# Designing a minibinder against a Streptomyces NIPSNAP protein

A phenylalanine on one of the target's helices offered a broad hydrophobic face, in a site otherwise rich in arginine and lysine. The target was a NIPSNAP domain-containing protein from Streptomyces, and the binder was an 87-residue miniprotein. All structures and binding outcomes described here were computed, not measured.

Target sequence: MTAVQILDTVVLTGDQVEGWLRRWRTEYLPGARERGMVAERVWRTWTGPDTAAVRILWSLPDSGAFFAARSAAKRDPRVTAFWAATDEIARGRKRQVLEPVDPDEDGEGGAA

Starting binder: GKKLKDLSKKELKEAAEVFEKLRKEGVSYKDALEISKKDPEVAKYLSVFENFVLNPKALGGFPNTKEEIFSQNIPLFISYLKMLIAQ

The predicted pose of the binder on its target:
Amino acid sequence: MTAVQILDTVVLTGDQVEGWLRRWRTEYLPGARERGMVAERVWRTWTGPDTAAVRILWSLPDSGAFFAARSAAKRDPRVTAFWAATDEIARGRKRQVLEPVDPDEDGEGGAA
Amino acid sequence: GKKLKDLSKKELKEAAEVFEKLRKEGVSYKDALEISKKDPEVAKYLSVFENFVLNPKALGGFPNTKEEIFSQNIPLFISYLKMLIAQ
Repeated sequence: MTAVQILDTVVLTGDQVEGWLRRWRTEYLPGARERGMVAERVWRTWTGPDTAAVRILWSLPDSGAFFAARSAAKRDPRVTAFWAATDEIARGRKRQVLEPVDPDEDGEGGAA
Repeated sequence: GKKLKDLSKKELKEAAEVFEKLRKEGVSYKDALEISKKDPEVAKYLSVFENFVLNPKALGGFPNTKEEIFSQNIPLFISYLKMLIAQ
């Protein structure tokens, strides 16, 4: 049983972060939760004088859940609309699929 | 091409072996396409992966490249194949 983690990064001007998070919270997050995604953590970091990155860590319980959520998102026009609206103001965005790595394991001893 | 849902258990095992080898050897998506021209088994299962993972019917997908999606999704795809085999 291997958890799947996803890291979203959205680069915005600093004054747009609060408004974007408000829209994300109301327009995107409920649908993501219905698809089985758990929002574990949300960060903001400065990347320049007027530039910030918002980072969102998601979890899903396994690869089957990941592909099911991805398939459902692909079919949902509200997801497309949310990201299209984001692209009007964001300087960039990226999604990374993450495999958890146990810092205490040597790669051969890990057990589920 | 053939869809993931239509693969037999034998085919699921074959697919898992193909992708485990590609992952172990660190094969890029570009190189996988070249291998598929010469290896019908790789061609078959790469097509399945492409239809299932790379087919961007996503109405709001992220602007990741196919290379990024390929590399990041191979471990998850192998895991999913193993789950299907176990059912």

At the start, binder Phe52, Val53, Leu76 and Tyr80, on helices 3 and 4, gathered around that phenylalanine, Phe67. The loop between those helices laid Phe62 against the target strand running from Arg93 to Arg95. Each variant was made from the parent sequence, meaning the best design up to that point, and compared with it.

1. Lys57Ala and Met83Val changed a loop lysine that grazed target Lys74 and a helix 4 methionine that rested on target Asp62. The predicted verdict was reduced binding, and the parent sequence stayed. Ala57 still grazed Lys74, while Val83 found no lasting partner. Valine's branching may suit a helix poorly, but neither change could be blamed alone.

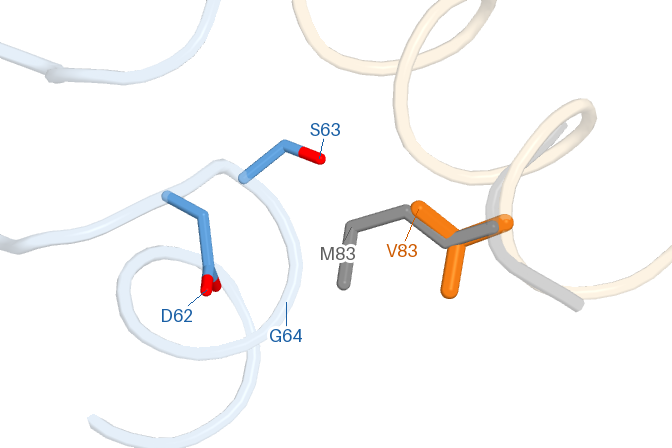
Met83Val is shown near target Asp62, Ser63 and Gly64, with the old side chain gray, the new one orange and target residues blue. These views use one predicted model apiece and draw its polar contacts as dashes; the text goes by what most predictions agree on, which may be fewer bonds.

2. Met83Gln put a polar side chain in place of the methionine touching target Asp62. Engagement with the target was expected to be roughly preserved, and the change was not kept. Gln83 lay against target Met1 instead, suggesting that another flexible side chain of similar length could serve here.

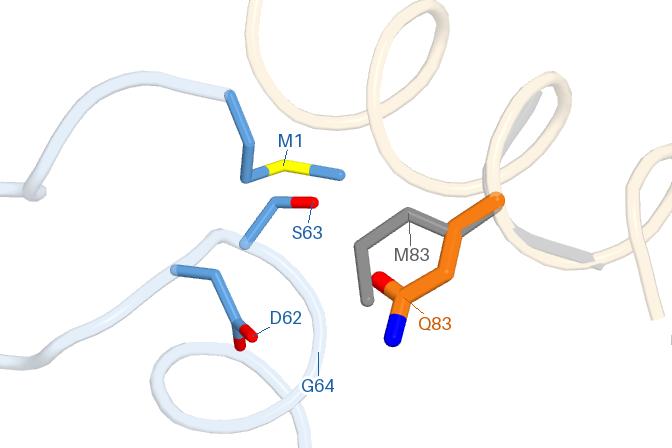
Met83Gln is shown with target Met1, Asp62, Ser63 and Gly64.

3. Phe62Gln replaced the loop ring that contacted target Asp8, Trp83 and Arg93 to Arg95, while Gln72Trp replaced a helix 4 residue hydrogen-bonded to the backbone of target Val97. The pair was predicted to weaken binding and was dropped. Gln62 made no steady contact. Trp72 lay along target Arg95 to Val97 without the hydrogen bond, and binder Glu68 met target Lys94. The new packing apparently did not repay the lost ring, the lost bond, or both.

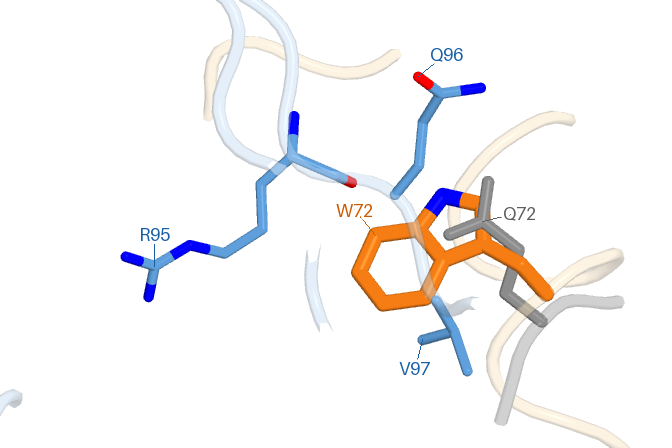
Gln72Trp is shown with target Arg95, Gln96 and Val97.

4. Pro75Lys and Met83Gln altered helix 4, where the proline brushed target Glu99 and the methionine touched target Asp62. The computed verdict was essentially unchanged binding, so the parent sequence stood. Lys75 formed a salt bridge with Glu99, and Gln83 bonded to the backbone of target Gly64. However, binder Arg23 lost its own bridge to Glu99, so one charge pair may simply have replaced another.

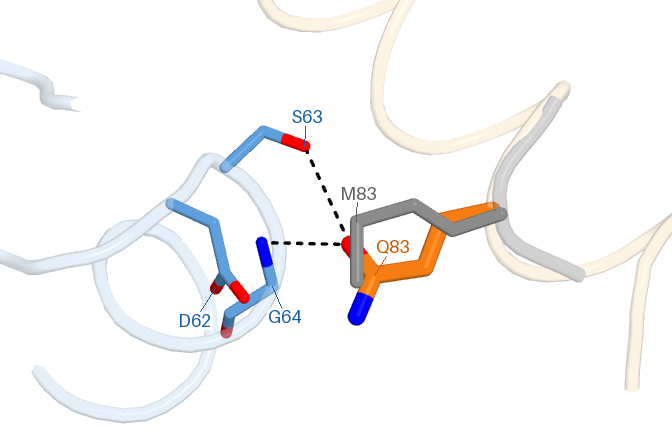
Met83Gln is shown with target Asp62, Ser63 and Gly64.

5. Ala58Ser added a hydroxyl to a loop residue resting on target Lys74. Modelled engagement stayed about the same, and alanine was retained. Serine touched the same lysine with no new hydrogen bond, so it probably acted as just another small side chain.

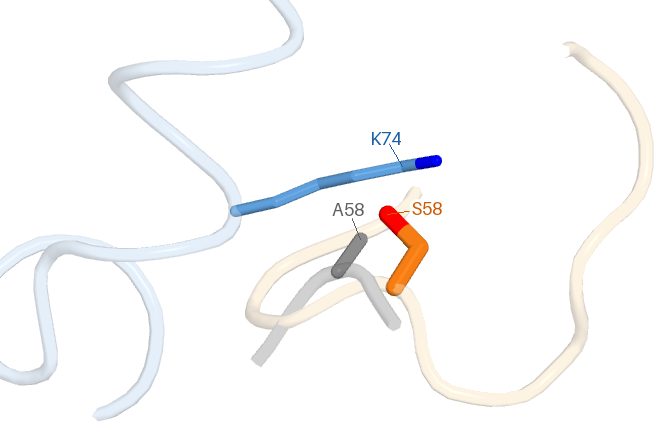
Ala58Ser is shown beside target Lys74.

6. Gly60Glu placed an acidic side chain on a loop residue whose backbone had hydrogen-bonded to target Thr80. The change was predicted to strengthen binding greatly, and this variant became the parent sequence. Glu60 formed a salt bridge with target Arg95, hydrogen-bonded to target Tyr28 and Trp83, and packed against target Ala73 and Val79. Its backbone now bonded to target Arg93, and binder Ala58 gained contact with target Arg70. Glutamate probably suited this pocket because its carbon stem could pass the nonpolar residues and deliver a carboxylate to hydrogen-bond donors and a positive charge.

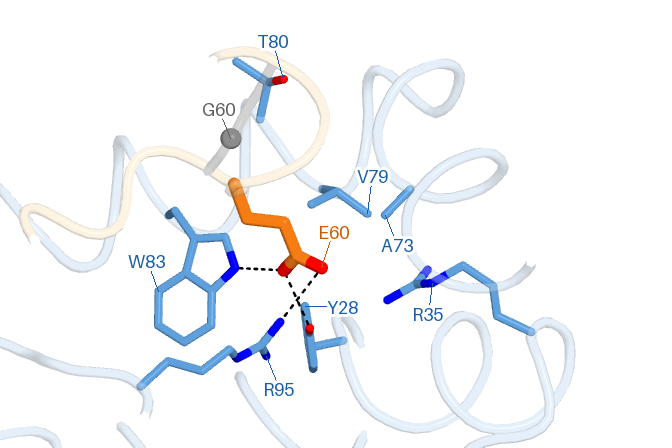
Gly60Glu is shown among target Tyr28, Arg35, Ala73, Val79, Thr80, Trp83 and Arg95.

7. Glu60Trp and Phe62Glu replaced the pocket glutamate and the ring lying on target Trp83 and Arg93 to Arg95. The predicted verdict was greatly reduced binding, and both were discarded. Trp60 touched only target Ala73 and Lys74, while Glu62 held nothing steadily. The loop still carried an acid and an aromatic ring, which suggested that their placement mattered, though the cost of each change was not separated.

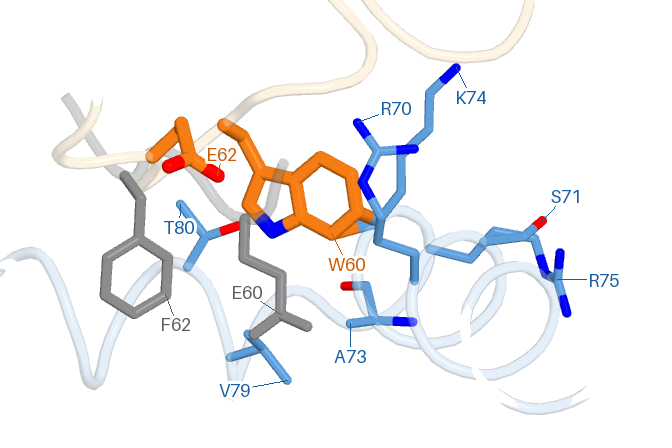
Glu60Trp and Phe62Glu are shown with the old binder laid onto the new pose, near target residues including Arg70, Ala73, Lys74 and Val79.

8. Ala58Glu lengthened the loop alanine that sat against target Arg70 and Lys74. With this change, engagement was expected to be impaired, and it was not adopted. Glu58 made a salt bridge with Lys74 and a backbone hydrogen bond to Arg70, while binder Pro75 left target Glu99. These contacts did not readily explain the decline; the position may simply favor small residues such as alanine and serine.

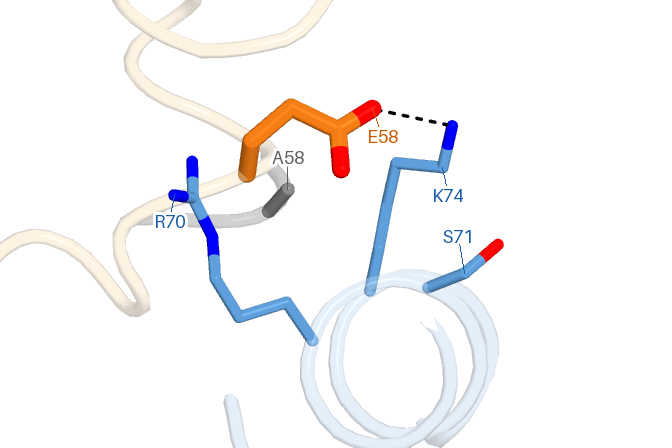
Ala58Glu is shown with target Arg70, Ser71 and Lys74.

9. Met83Tyr put a ring in place of the helix 4 methionine, which now rested on target Gly64. It was predicted to weaken binding, so methionine stayed. Tyr83 had no stable target contact, and binder Pro75 came off target Glu99. A bulky, rigid ring may fit this spot less well than a flexible chain.

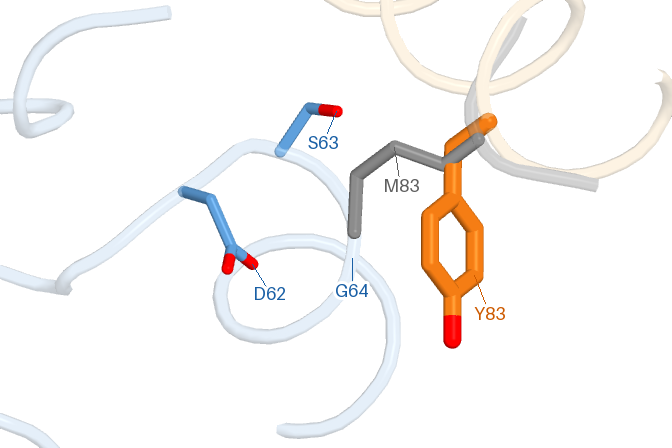
Met83Tyr is shown with target Asp62, Ser63 and Gly64.

10. Tyr80Asp replaced the helix 4 ring that covered target Gly64 and Phe67. The computed verdict was sharply reduced binding, and the variant was set aside. Asp80 kept the backbone hydrogen bond to target Ser63 and still touched Phe67, but no longer Gly64. A short, charged group was probably a poor cover for this nonpolar surface.

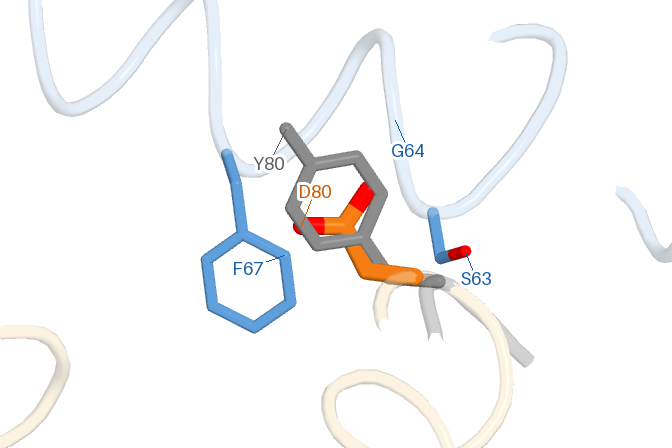
Tyr80Asp is shown with target Ser63, Gly64 and Phe67.

11. Tyr80Thr exchanged the same ring over target Gly64 and Phe67 for a small, neutral residue. Engagement was expected to be severely impaired, and tyrosine remained. Thr80 added a hydrogen bond to target Ser63 and touched Phe67, but both it and binder Met83 were off Gly64. Since neutral and charged replacements fared alike, the missing ring was the likelier cause in both.

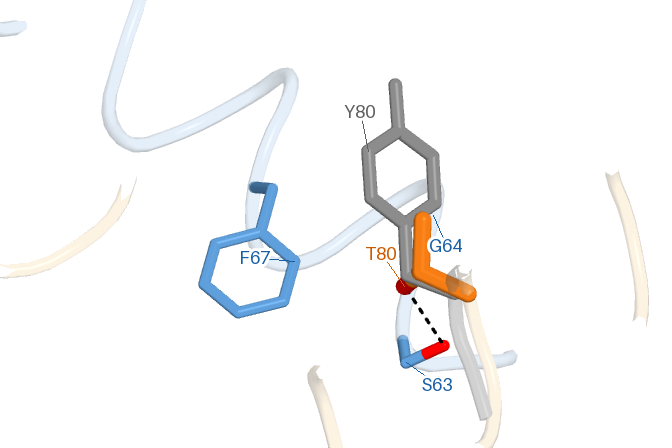
Tyr80Thr is shown with target Ser63, Gly64 and Phe67.

12. Phe52Met changed a helix 3 ring packed against target Phe67, and Asn73Phe changed a helix 4 residue that skimmed target Phe66, Phe67, Arg70 and Val97. Together they were predicted to weaken binding greatly and were dropped. Met52 still touched Phe67, and Phe73 pressed against the residues asparagine had skimmed. The contacts alone did not explain this result; lost aromatic packing at 52 or crowding at 73 could have contributed.

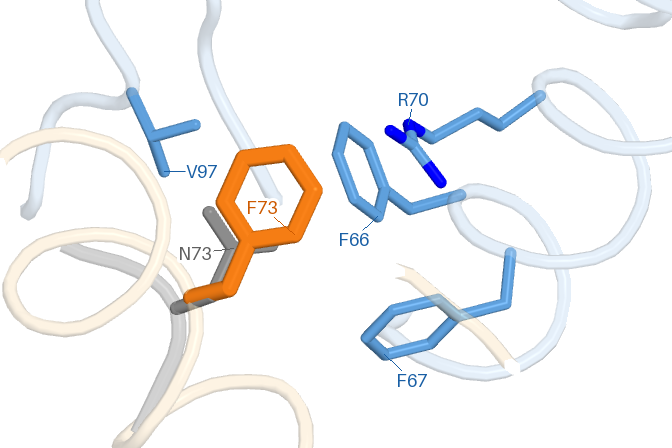
Asn73Phe is shown with target Phe66, Phe67, Arg70 and Val97.

13. Lys57Tyr replaced a loop lysine that, in this parent sequence, lay against target Lys74. The modelled verdict was much weaker binding, so lysine was kept. Tyr57 only brushed Lys74, while binder Glu60 gained packing on target Trp83. Such modest shifts did not account for so large a drop, although the ring may have suited the loop poorly.

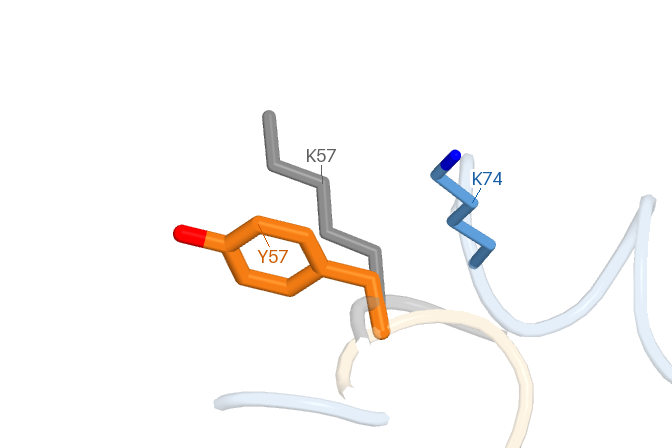
Lys57Tyr is shown beside target Lys74.

14. Glu60Trp, this time alone, removed the carboxylate that linked target Tyr28, Trp83 and Arg95. Engagement was expected to be greatly impaired, and glutamate stayed. Trp60 packed widely, against target Met37, Phe66, Ala69, Arg70, Ala73 and Arg95, but made none of glutamate's polar bonds. Binder Lys57 and Ala58 also lost their packing on target Lys74 and Arg70, respectively. The pocket appeared to reward matched charge and hydrogen bonding over bulk.

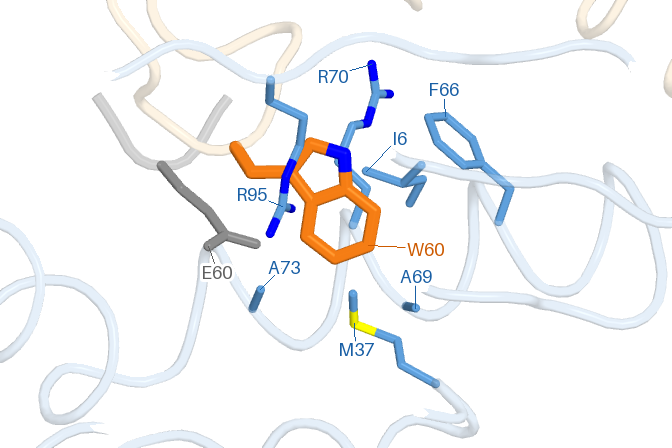
Glu60Trp is shown among target Ile6, Met37, Phe66, Ala69, Arg70, Ala73 and Arg95.

15. Asn64His and Met83Gln changed a loop asparagine bonded to the backbone of target Arg95 and the methionine on target Gly64. The pair was predicted to weaken binding and was not kept. His64 preserved the bond and added contact with target Lys94, Gln83 bonded to the Gly64 backbone, and binder Pro75 left target Glu99. Met83Gln had been neutral in an earlier parent sequence, making histidine the likelier cause, though its contacts showed no clear defect.

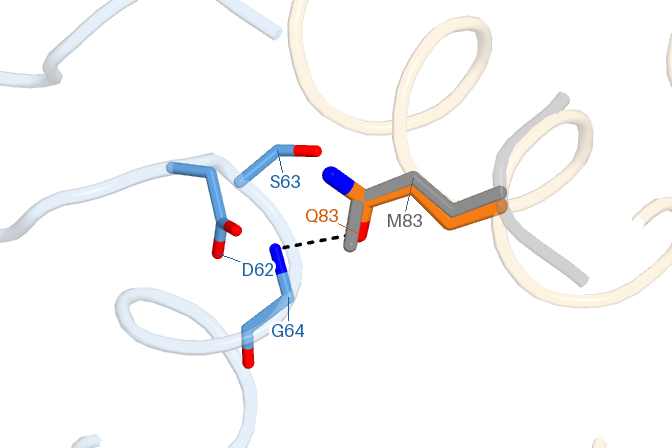
Met83Gln is shown near target Asp62, Ser63 and Gly64.

16. Asn55Asp and Ser79Asp introduced acids at a loop position that grazed target Arg70 and Lys74 and a helix 4 position hydrogen-bonded to target Ser63. The predicted verdict was improved binding, and both entered the parent sequence. Asp55 packed against Lys74 and formed a salt bridge with it, whereas Asp79 lost the hydrogen bond and scarcely reached Ser63. The new charge pair was a plausible source of the gain, but neither change was tried alone.

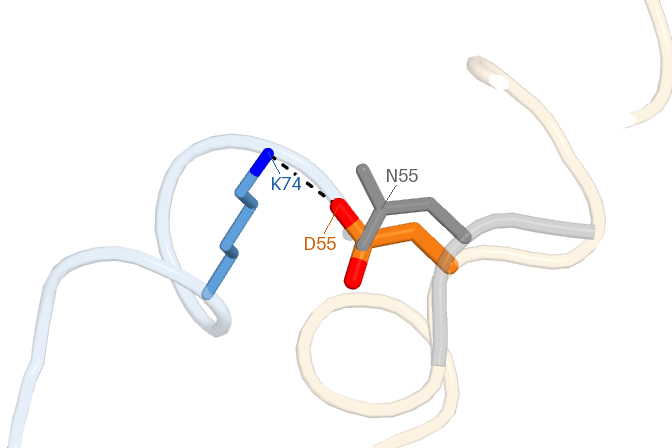
Asn55Asp is shown beside target Lys74.

17. Asp55Tyr replaced the aspartate paired with target Lys74. Modelled engagement was impaired, and aspartate was retained. Tyr55 still lay against the lysine but could not form a salt bridge, and binder Ala58 lost contact with target Arg70. This supported the idea that negative charge was useful at position 55.

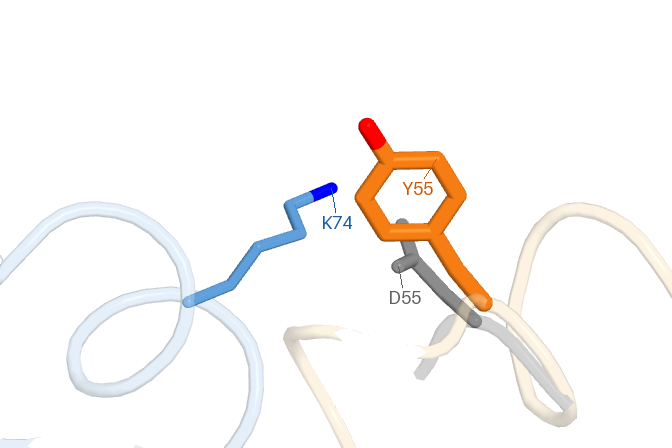
Asp55Tyr is shown beside target Lys74.

18. Phe52Arg and Leu54Val altered helix 3, where the ring rested on target Phe67 and the leucine lightly touched target Arg70. They were predicted to weaken binding severely and were discarded. Arg52 contacted Phe67 and bonded to its backbone, while Val54 had no lasting partner. Both variants lacking Phe52 fared badly, which hinted that its ring mattered, but each carried a second change.

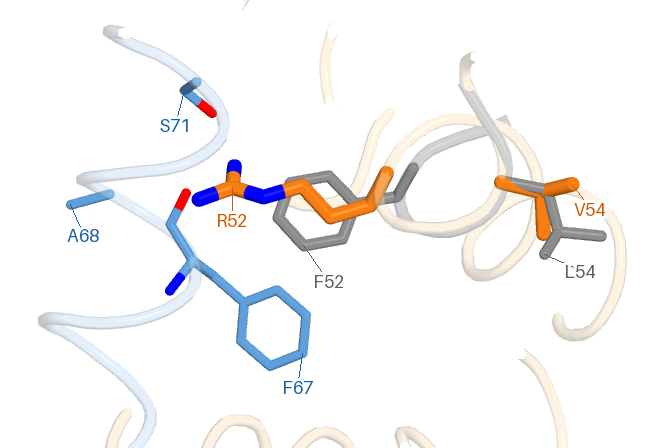
Phe52Arg and Leu54Val are shown with target Phe67, Ala68 and Ser71.

19. Met83Gln was made alone in the current parent sequence, where methionine touched target Gly64. The computed verdict was about the same binding, and methionine stayed. Gln83 only skimmed target Ser63 and Gly64, suggesting that close packing at this position contributed little.

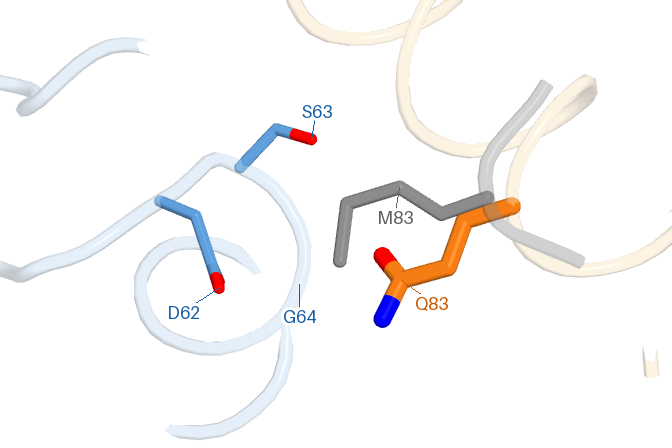
Met83Gln is shown alongside target Asp62, Ser63 and Gly64.

The best design was variant 16, which carried Asn55Asp, Gly60Glu and Ser79Asp. It was predicted to bind far better than the starting design, and its interface was modelled with confidence.

Final binder: GKKLKDLSKKELKEAAEVFEKLRKEGVSYKDALEISKKDPEVAKYLSVFENFVLDPKALEGFPNTKEEIFSQNIPLFIDYLKMLIAQ

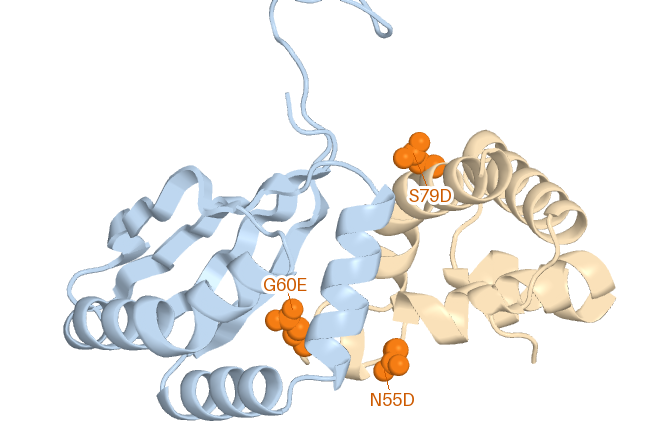
The whole final complex is shown with the target pale blue, the binder pale orange and the side chains that differ from the start as orange spheres.

The predictions favored a binder that met this target's basic residues with well-placed acids. The clearest case was glutamate at binder position 60, reaching target Tyr28, Trp83 and Arg95, followed by aspartate at binder position 55 beside target Lys74. They also favored hydrophobic cover for target Phe67, supplied by binder Tyr80 and probably Phe52, alongside Val53, Leu76 and Phe77, which were never varied. Binder Phe62, Asn64 and Gln72 held the target strand from Arg93 to Val97 through ring packing and hydrogen bonds to its backbone, and seemed worth keeping, although each was changed only in combination.

Elsewhere on the binder, the predictions favored lysine over tyrosine at 57, a small residue at 58, and flexible methionine or glutamine at 83. They argued against shrinking Tyr80, putting glutamate at 58, or introducing the large rings tried at 55, 57, 60 and 83. An extra contact, even a salt bridge, did not by itself ensure better predicted binding.